The target is a HEPN domain-containing protein from Hyphomicrobiales.

Target sequence: MIPESSGATPFGIFLLADEYLAASRASLVKTRQTLTYGPTRLLAYHSCELFLKTYMRSHGMLIADLRAFQHDLPTMLSAATEMGLQPKKGMLRAFKVLEENNDYVRVRYSLKTDAVRPHAENAITLAEKTRESVRLALNFDEFGNPKGQLWNCPLPADYPVSSPKVIAADA

Starting minibinder sequence: MDENLSREEKRDRARRLARLVSNKLSDIQFLIRQYRIAAAAGAPRGYLEDILRDIRETIAEYRAAVRRYRAALRSYLAS

Modelled complex:
């Protein structure tokens, strides 16, 4: 179980971003209720946000400043790029399209009737490219673990736990 | 030929290159989808040509990665 304080570290934010990306991939299954893959797109965009925030956090940006971006992905990419992140081919172009369509905001409450499976697949891949750019820049392995140093999750010495038996049972 | 690498090091190198190959294929697929979406939306020719250039460059990178992977795999299997 990852403690709450680890969400404020670059590694903790990366893990959360990975969880959202995995959920986005899992949601790509077409069902009778599937209309525009809105949930898939939303989860992928949020994963992008968290990966960019991972990079900015690792370069000293405070949590309050990270919150001030809200959901402005193009501004986050610009900020991360000014800090040295090198986007993969097509990333900047994709984030500009997101800005032009306002899809990260609109996907929460509007149907985009022309959105089809390739739009959702492209959103997932955009998150995967963002992950790869950030992972390489931070020297994380393919599973998102830092190379050369183990990140110490701040457990339990610095963090109150509500259920120690649950943690032990999961061991 | 890397005669000084252990069998485990050769395996790890081949695994890293396999992941690179997979990543380059994913990059190509991403760019092709980007092209198709933009073309369907009526994007200008110059915009589409920029995507095609990215695709061609990434295909070249993919082919180079495949060559490196095959060489590393042969070295590992021969060890």

All structures and effects described here are computed predictions rather than measurements, and real binding may differ.

Round 1 made the change A18->S in the binder's first helix, and predicted affinity stayed about the same. Neither alanine nor the slightly more polar serine made steady contact with the target, so the new hydroxyl had no evident partner there. The starting design was retained.

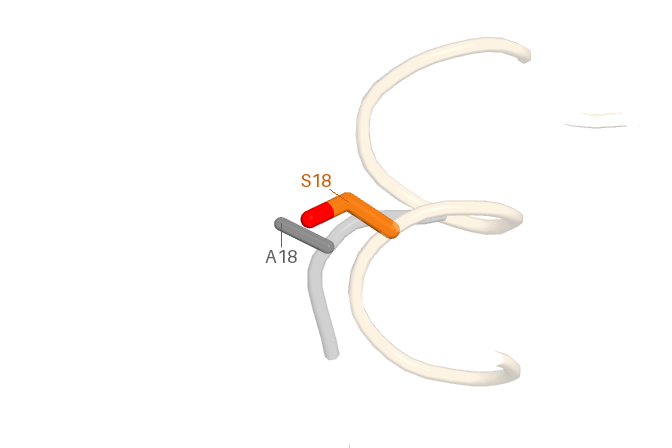
The change A18->S, with the old side chain gray and the new one orange; target residues are blue in close-ups, but none is near enough to appear here. Only one of the repeated predictions is pictured each time, with dashes for its possible hydrogen bonds; only those that persist from model to model count as bonds in the text.

Round 2 tried R19->P in the same helix, which left predicted binding essentially unchanged. The arginine had rested against target E142, a loop residue, and formed a salt bridge with it, whereas proline made no lasting contact. Binder N23 gained a hydrogen bond to target E132, so the salt bridge may have been either dispensable or compensated for. The change was not kept.

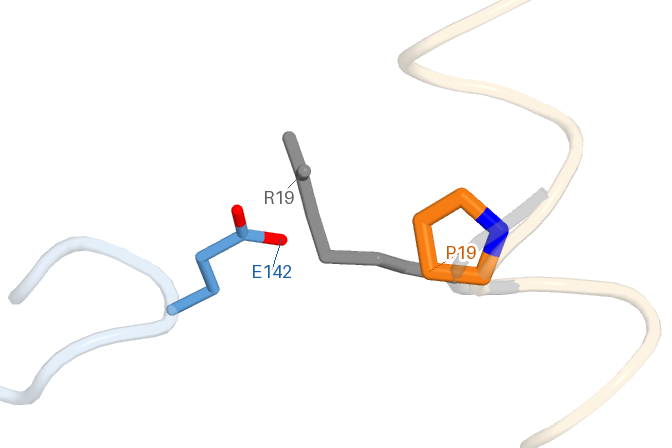
R19->P beside target E142.

In round 3, N23->Y in the first helix made predicted binding far weaker. The asparagine had hydrogen-bonded to target K88 and lain against target E132. With tyrosine, the binder could not be placed reliably on the target. The ring was perhaps too bulky for a site that suited a small polar side chain, and N23 stayed.

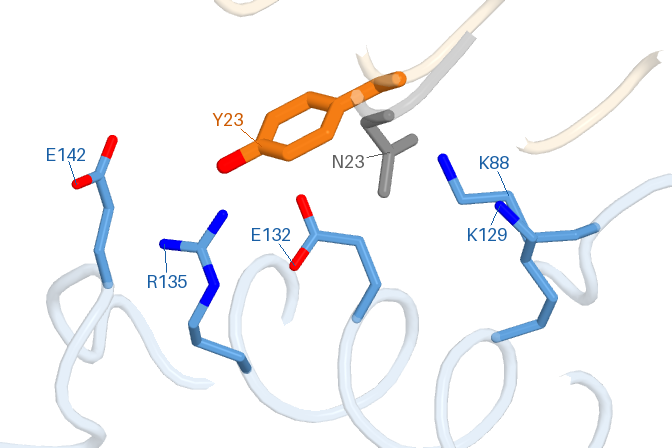
N23->Y among target K88, K129, E132, R135 and E142.

Round 4 introduced D50->N in the second helix, and the variant performed on a par with the starting design in silico. Both side chains only grazed target R93, which suggests that a negative charge at this fringe position contributed little. The change was set aside.

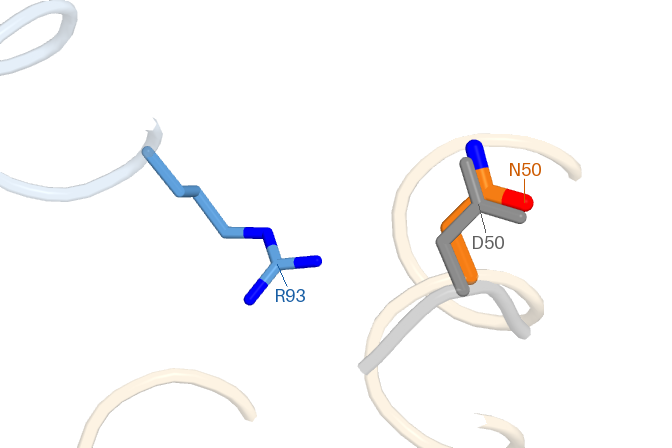
D50->N near target R93.

Round 5 combined S26->D and F30->R in the first helix, and predicted affinity was far lower. Binder S26 had hydrogen-bonded to target K129, while the F30 ring had lain across target G90, N122, T125, L126 and K129. No dependable binding arrangement emerged for the variant. A flexible, charged arginine is probably a poor substitute for a flat ring beside a leucine and a lysine, but the two changes were not tested separately. Both were discarded.

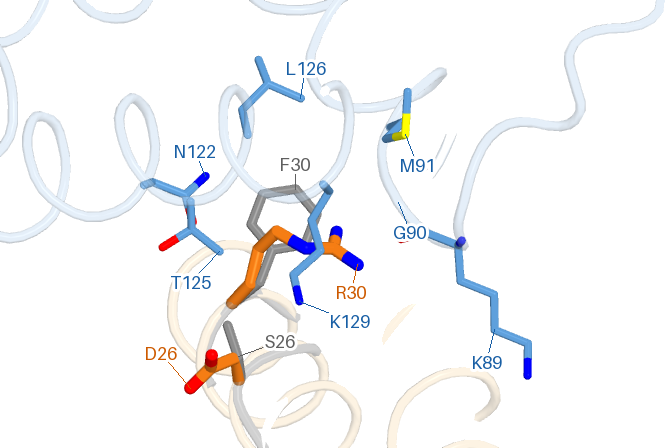
S26->D and F30->R laid onto the earlier design's pose, with target residues including G90, T125, L126 and K129.

With E57->A in the second helix, round 6 produced no appreciable difference in predicted binding. The glutamate had leaned on target K89 and formed a salt bridge with it, and alanine did neither. Binder D27 also lost its salt bridge to target K88. Binder E61 offered K89 another acidic partner, which may explain the tolerance. The starting design remained the best design so far.

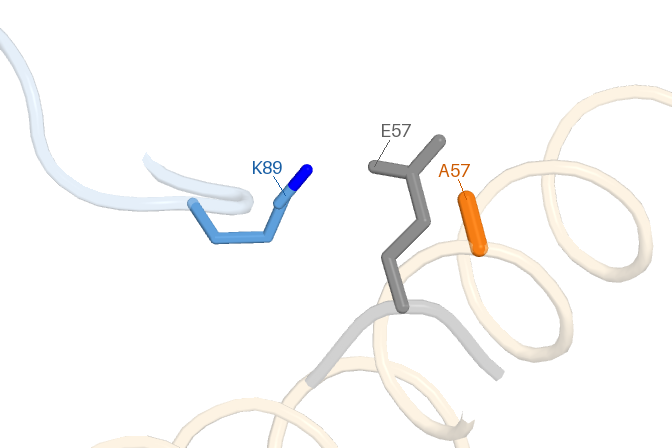
E57->A next to target K89.

Round 7 paired Y47->I with D54->P in the second helix, and the variant underperformed in silico. Binder Y47 had pressed against target R93, and binder D54 had formed a salt bridge with that arginine while touching target K89. Neither replacement held a steady contact, and binder R19 also lost its hold on target E142. Proline may additionally have strained the helix, since it lacks a backbone hydrogen-bond donor, but the loss cannot be assigned to either change alone. Neither was kept.

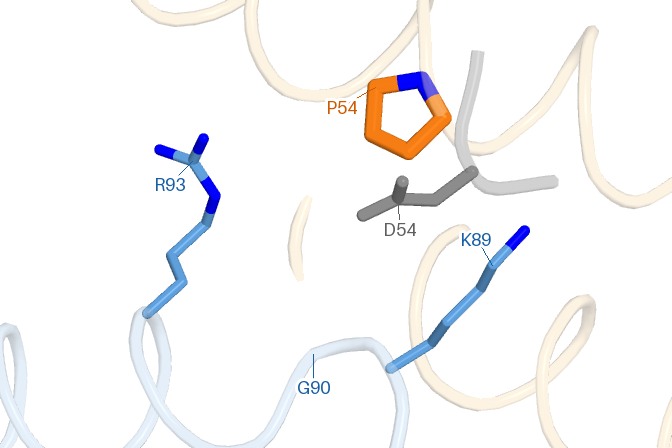
D54->P with target K89, G90 and R93.

Round 8 made A18->S and R19->Y together, and predicted binding was stronger. Binder S18 again had no steady partner on the target. At position 19, tyrosine gave up the salt bridge to target E142 but still lay against that residue, and it also reached the helical target residue E132, touching it and forming a hydrogen bond. Because A18->S alone had been neutral, the tyrosine is the likelier source of the gain, offering both a broad ring for packing and a hydroxyl for a carboxylate. With both changes, this became the best design so far.

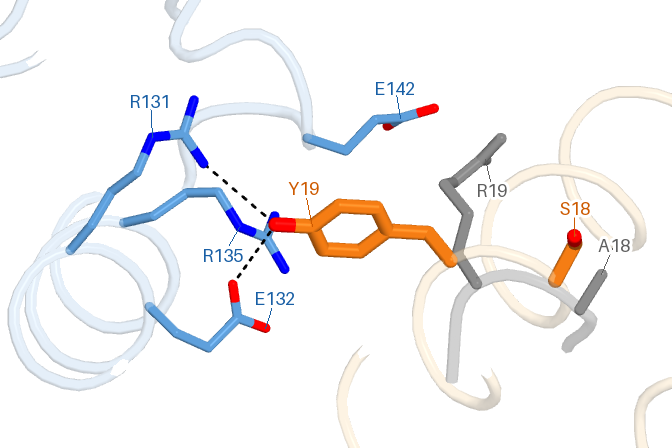
A18->S and R19->Y with target R131, E132, R135 and E142.

In round 9, E57->H lowered predicted affinity sharply. The glutamate's packing and salt bridge with target K89 gave way to a complex with no trustworthy placement. Alanine had been tolerated here, although in the starting design, so loss of the charge alone is an unlikely explanation. The bulkier imidazole ring may have fitted poorly beside the lysine. Binder E57 was retained.

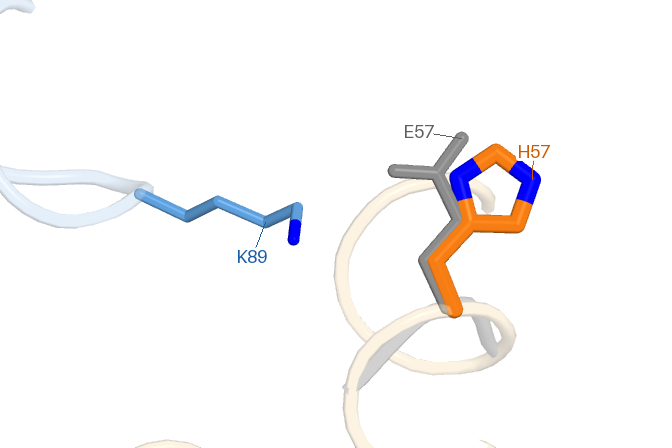
E57->H laid onto the earlier design's pose, beside target K89.

Round 10 brought R33->N and I37->E into the first helix, and the variant outperformed the best design so far in silico. Binder R33 had touched target E121 and N122 and hydrogen-bonded to target T125, while binder I37 had rested on target H119 and N122. Both new side chains instead hydrogen-bonded to target N122. An asparagine amide can both donate and accept hydrogen bonds, so polar partners plausibly suited it better than simple packing did. The share of each change is unknown, and both were carried forward.

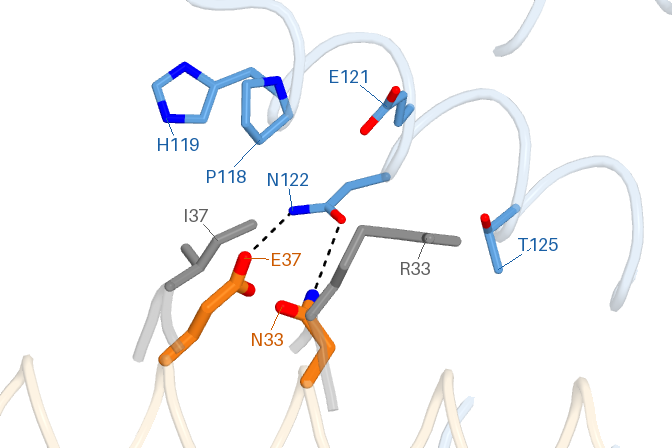
R33->N and I37->E with target P118, H119, E121, N122 and T125.

Round 11 tested A14->L in the first helix, and predicted affinity was higher. Neither residue made steady contact with the target, so the contacts do not explain the result. The larger hydrophobic side chain may have improved packing within the binder itself. L14 joined the best design so far.

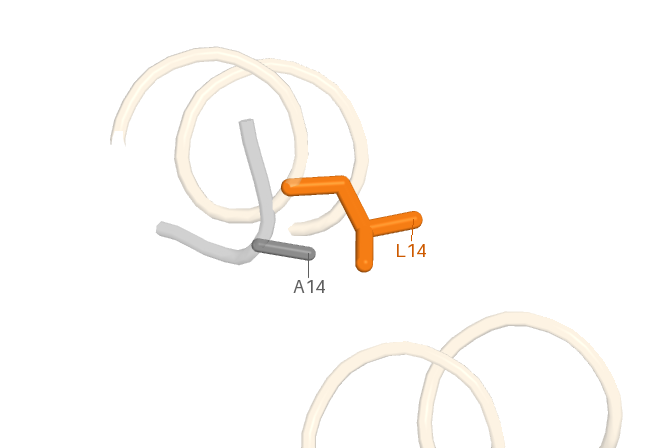
A14->L, with no target residue close enough to be drawn.

In round 12, I51->E in the second helix gave much weaker predicted binding. The isoleucine had sat against target R93, and glutamate kept that contact while adding a salt bridge. However, the binder shifted on the target. Binder R16 came to touch target F143 and binder F30 touched target N122, but binder Y19 lost its hydrogen bond to target E132 and its packing against E132 and E142. An attractive local charge pair thus seems to have cost more elsewhere than it gained. The change was dropped.

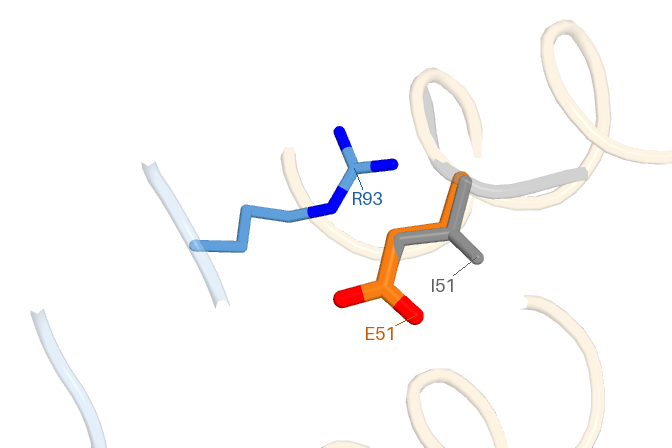
I51->E beside target R93, with the old binder laid onto the new pose.

Round 13 combined Q34->N in the first helix with Y47->V in the second, and the variant greatly underperformed in silico. Binder Q34 had hydrogen-bonded to the backbone of target G90 and to target R93. Asparagine, one methylene shorter, still touched both residues but made neither bond, and valine only brushed the R93 side chain on which Y47 had rested. Both changes reduced the binder's reach toward the same arginine, which probably mattered, although their effects cannot be separated. Both were rejected.

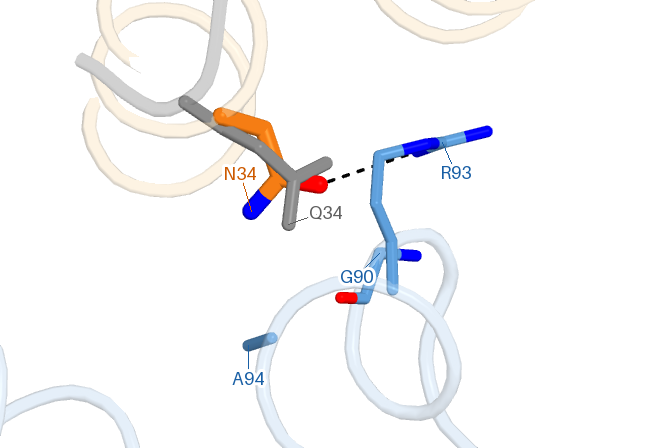
Q34->N with target G90, R93 and A94.

After R16->H and D54->H in round 14, predicted affinity was much lower. Binder R16, in the first helix, had only skimmed target E142, whereas binder D54, in the second, had touched target K89 and formed a salt bridge with target R93. The variant had no reliable position on the target. Replacing a small acid between two basic residues with a ring looks the more costly change, though it was not tried alone. Neither change was adopted.

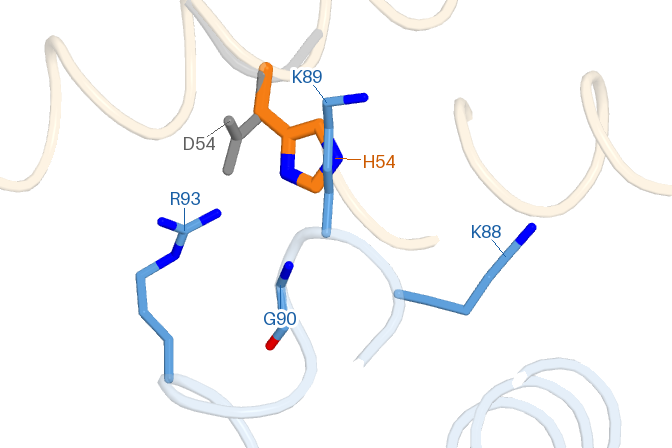
D54->H laid onto the earlier design's pose, with target K88, K89, G90 and R93.

Round 15 made the single change D27->N in the first helix, and predicted binding became far weaker. The aspartate had formed salt bridges with target K88 and K129 and lain against the latter, linking a target loop to a target helix. With asparagine, no convincing complex was predicted. Since the two side chains are nearly identical in size, the negative charge appears to be what this site required. Binder D27 stayed.

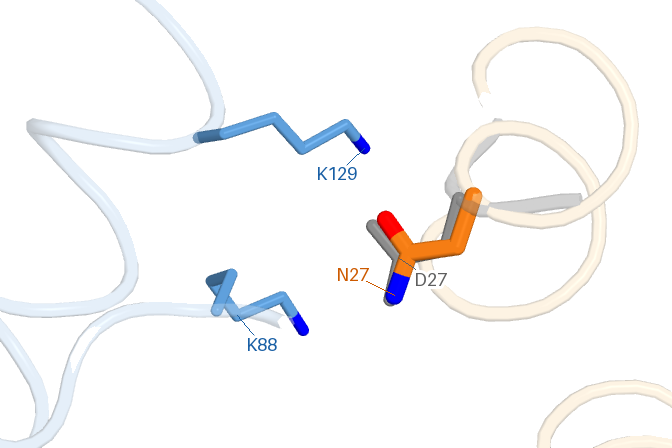
D27->N laid onto the earlier design's pose, with target K88 and K129.

Round 16 tried K24->Y and N33->Y in the first helix, and the variant roughly matched the best design so far in silico. Binder Y24 removed a positive charge that had sat close to target K88, but made no steady contact itself. Binder Y33 traded the hydrogen bond to target N122 for packing against target P118 and N122. Elsewhere, binder E37 lost its bond to N122, while binder F30 gained contact with target L126. Gains and losses may have cancelled, and the pair was not carried forward.

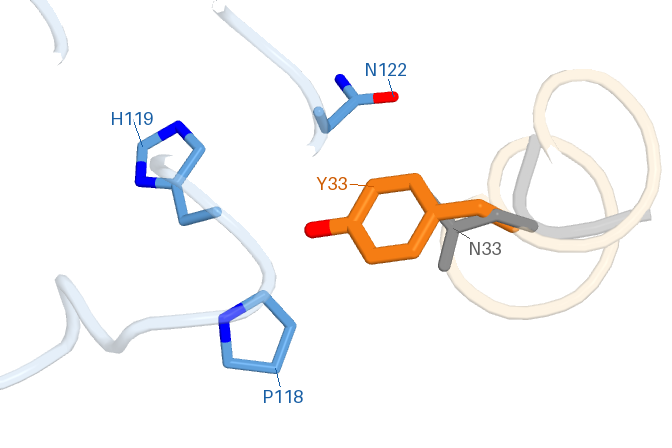
N33->Y with target P118, H119 and N122.

In round 17, R15->N in the first helix left predicted affinity about level. The arginine's salt bridge with target E142 disappeared, and asparagine found no lasting partner. As in round 2, a charge pair with this loop residue seemed to add little, perhaps because water competes well for such groups. Binder R15 was retained.

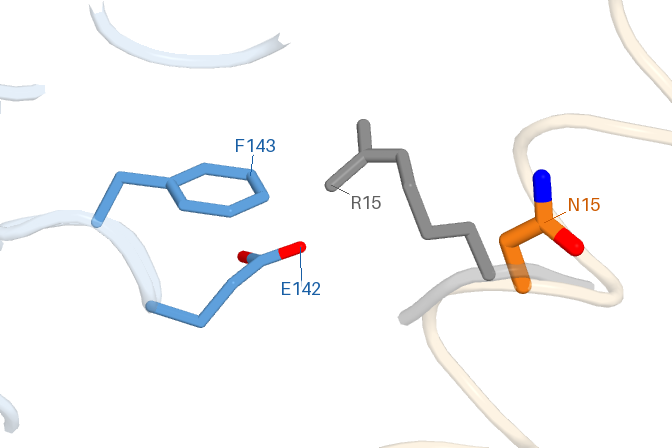
R15->N near target E142 and F143.

Round 18 paired Y19->H with Q34->E in the first helix, and predicted binding was much weaker. Histidine kept the hydrogen bond to target E132 and the contact with target E142, but no longer lay against E132. Glutamate gained a salt bridge with target R93 but lost glutamine's hydrogen bonds and its contact with target G90. Unlike an amide, a carboxylate cannot donate a hydrogen bond, which may explain the lost link to that backbone. Either change or both could have been responsible, and neither was kept.

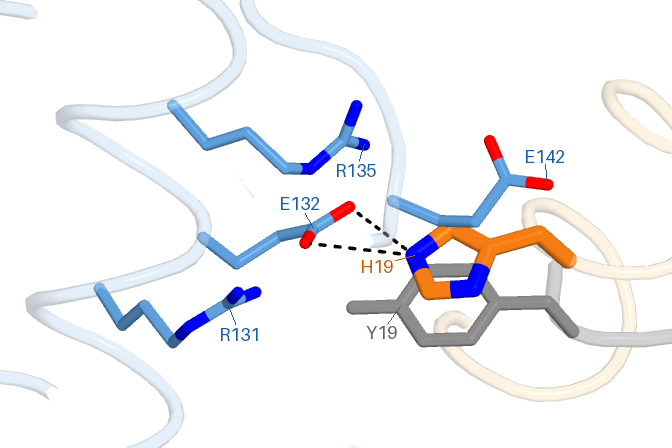
Y19->H with target R131, E132, R135 and E142.

The best design overall was the one from round 11, carrying A14->L, A18->S, R19->Y, R33->N and I37->E. It far outperformed the starting design in silico, and its interface was predicted with confidence.

Final sequence: MDENLSREEKRDRLRRLSYLVSNKLSDIQFLINQYREAAAAGAPRGYLEDILRDIRETIAEYRAAVRRYRAALRSYLAS

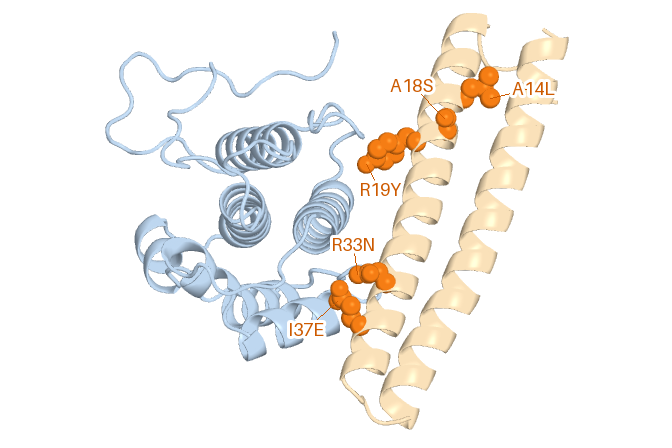
The whole final complex, with the target pale blue, the binder pale orange and the side chains that differ from the start shown as orange spheres.

Against this target, the predictions favored a binder that met a basic patch with well-placed acids. The clearest case was binder D27, between target K88 and K129, supported by binder D54 at target R93 and binder E57 and E61 at target K89. Around these, they favored a small polar residue at binder position 23 and a hydrophobic one at 51. Evidence from paired changes also pointed to an aromatic ring at 30, a glutamine at 34 long enough to bond to target G90 and R93, and a large side chain at 47. The predicted gains came with a tyrosine at 19 reaching target E132, hydrogen-bonding partners for target N122 at 33 and 37, and a leucine at 14 that made no steady target contact.

The predictions put little value on salt bridges to target E142, and new acids facing target R93 at binder positions 34 or 51 appeared only in variants with much weaker predicted binding. They argued against neutralizing position 27, placing a bulky ring at 23 or 57, and, less certainly, putting proline or histidine at 54 or shortening the side chains that reached target R93.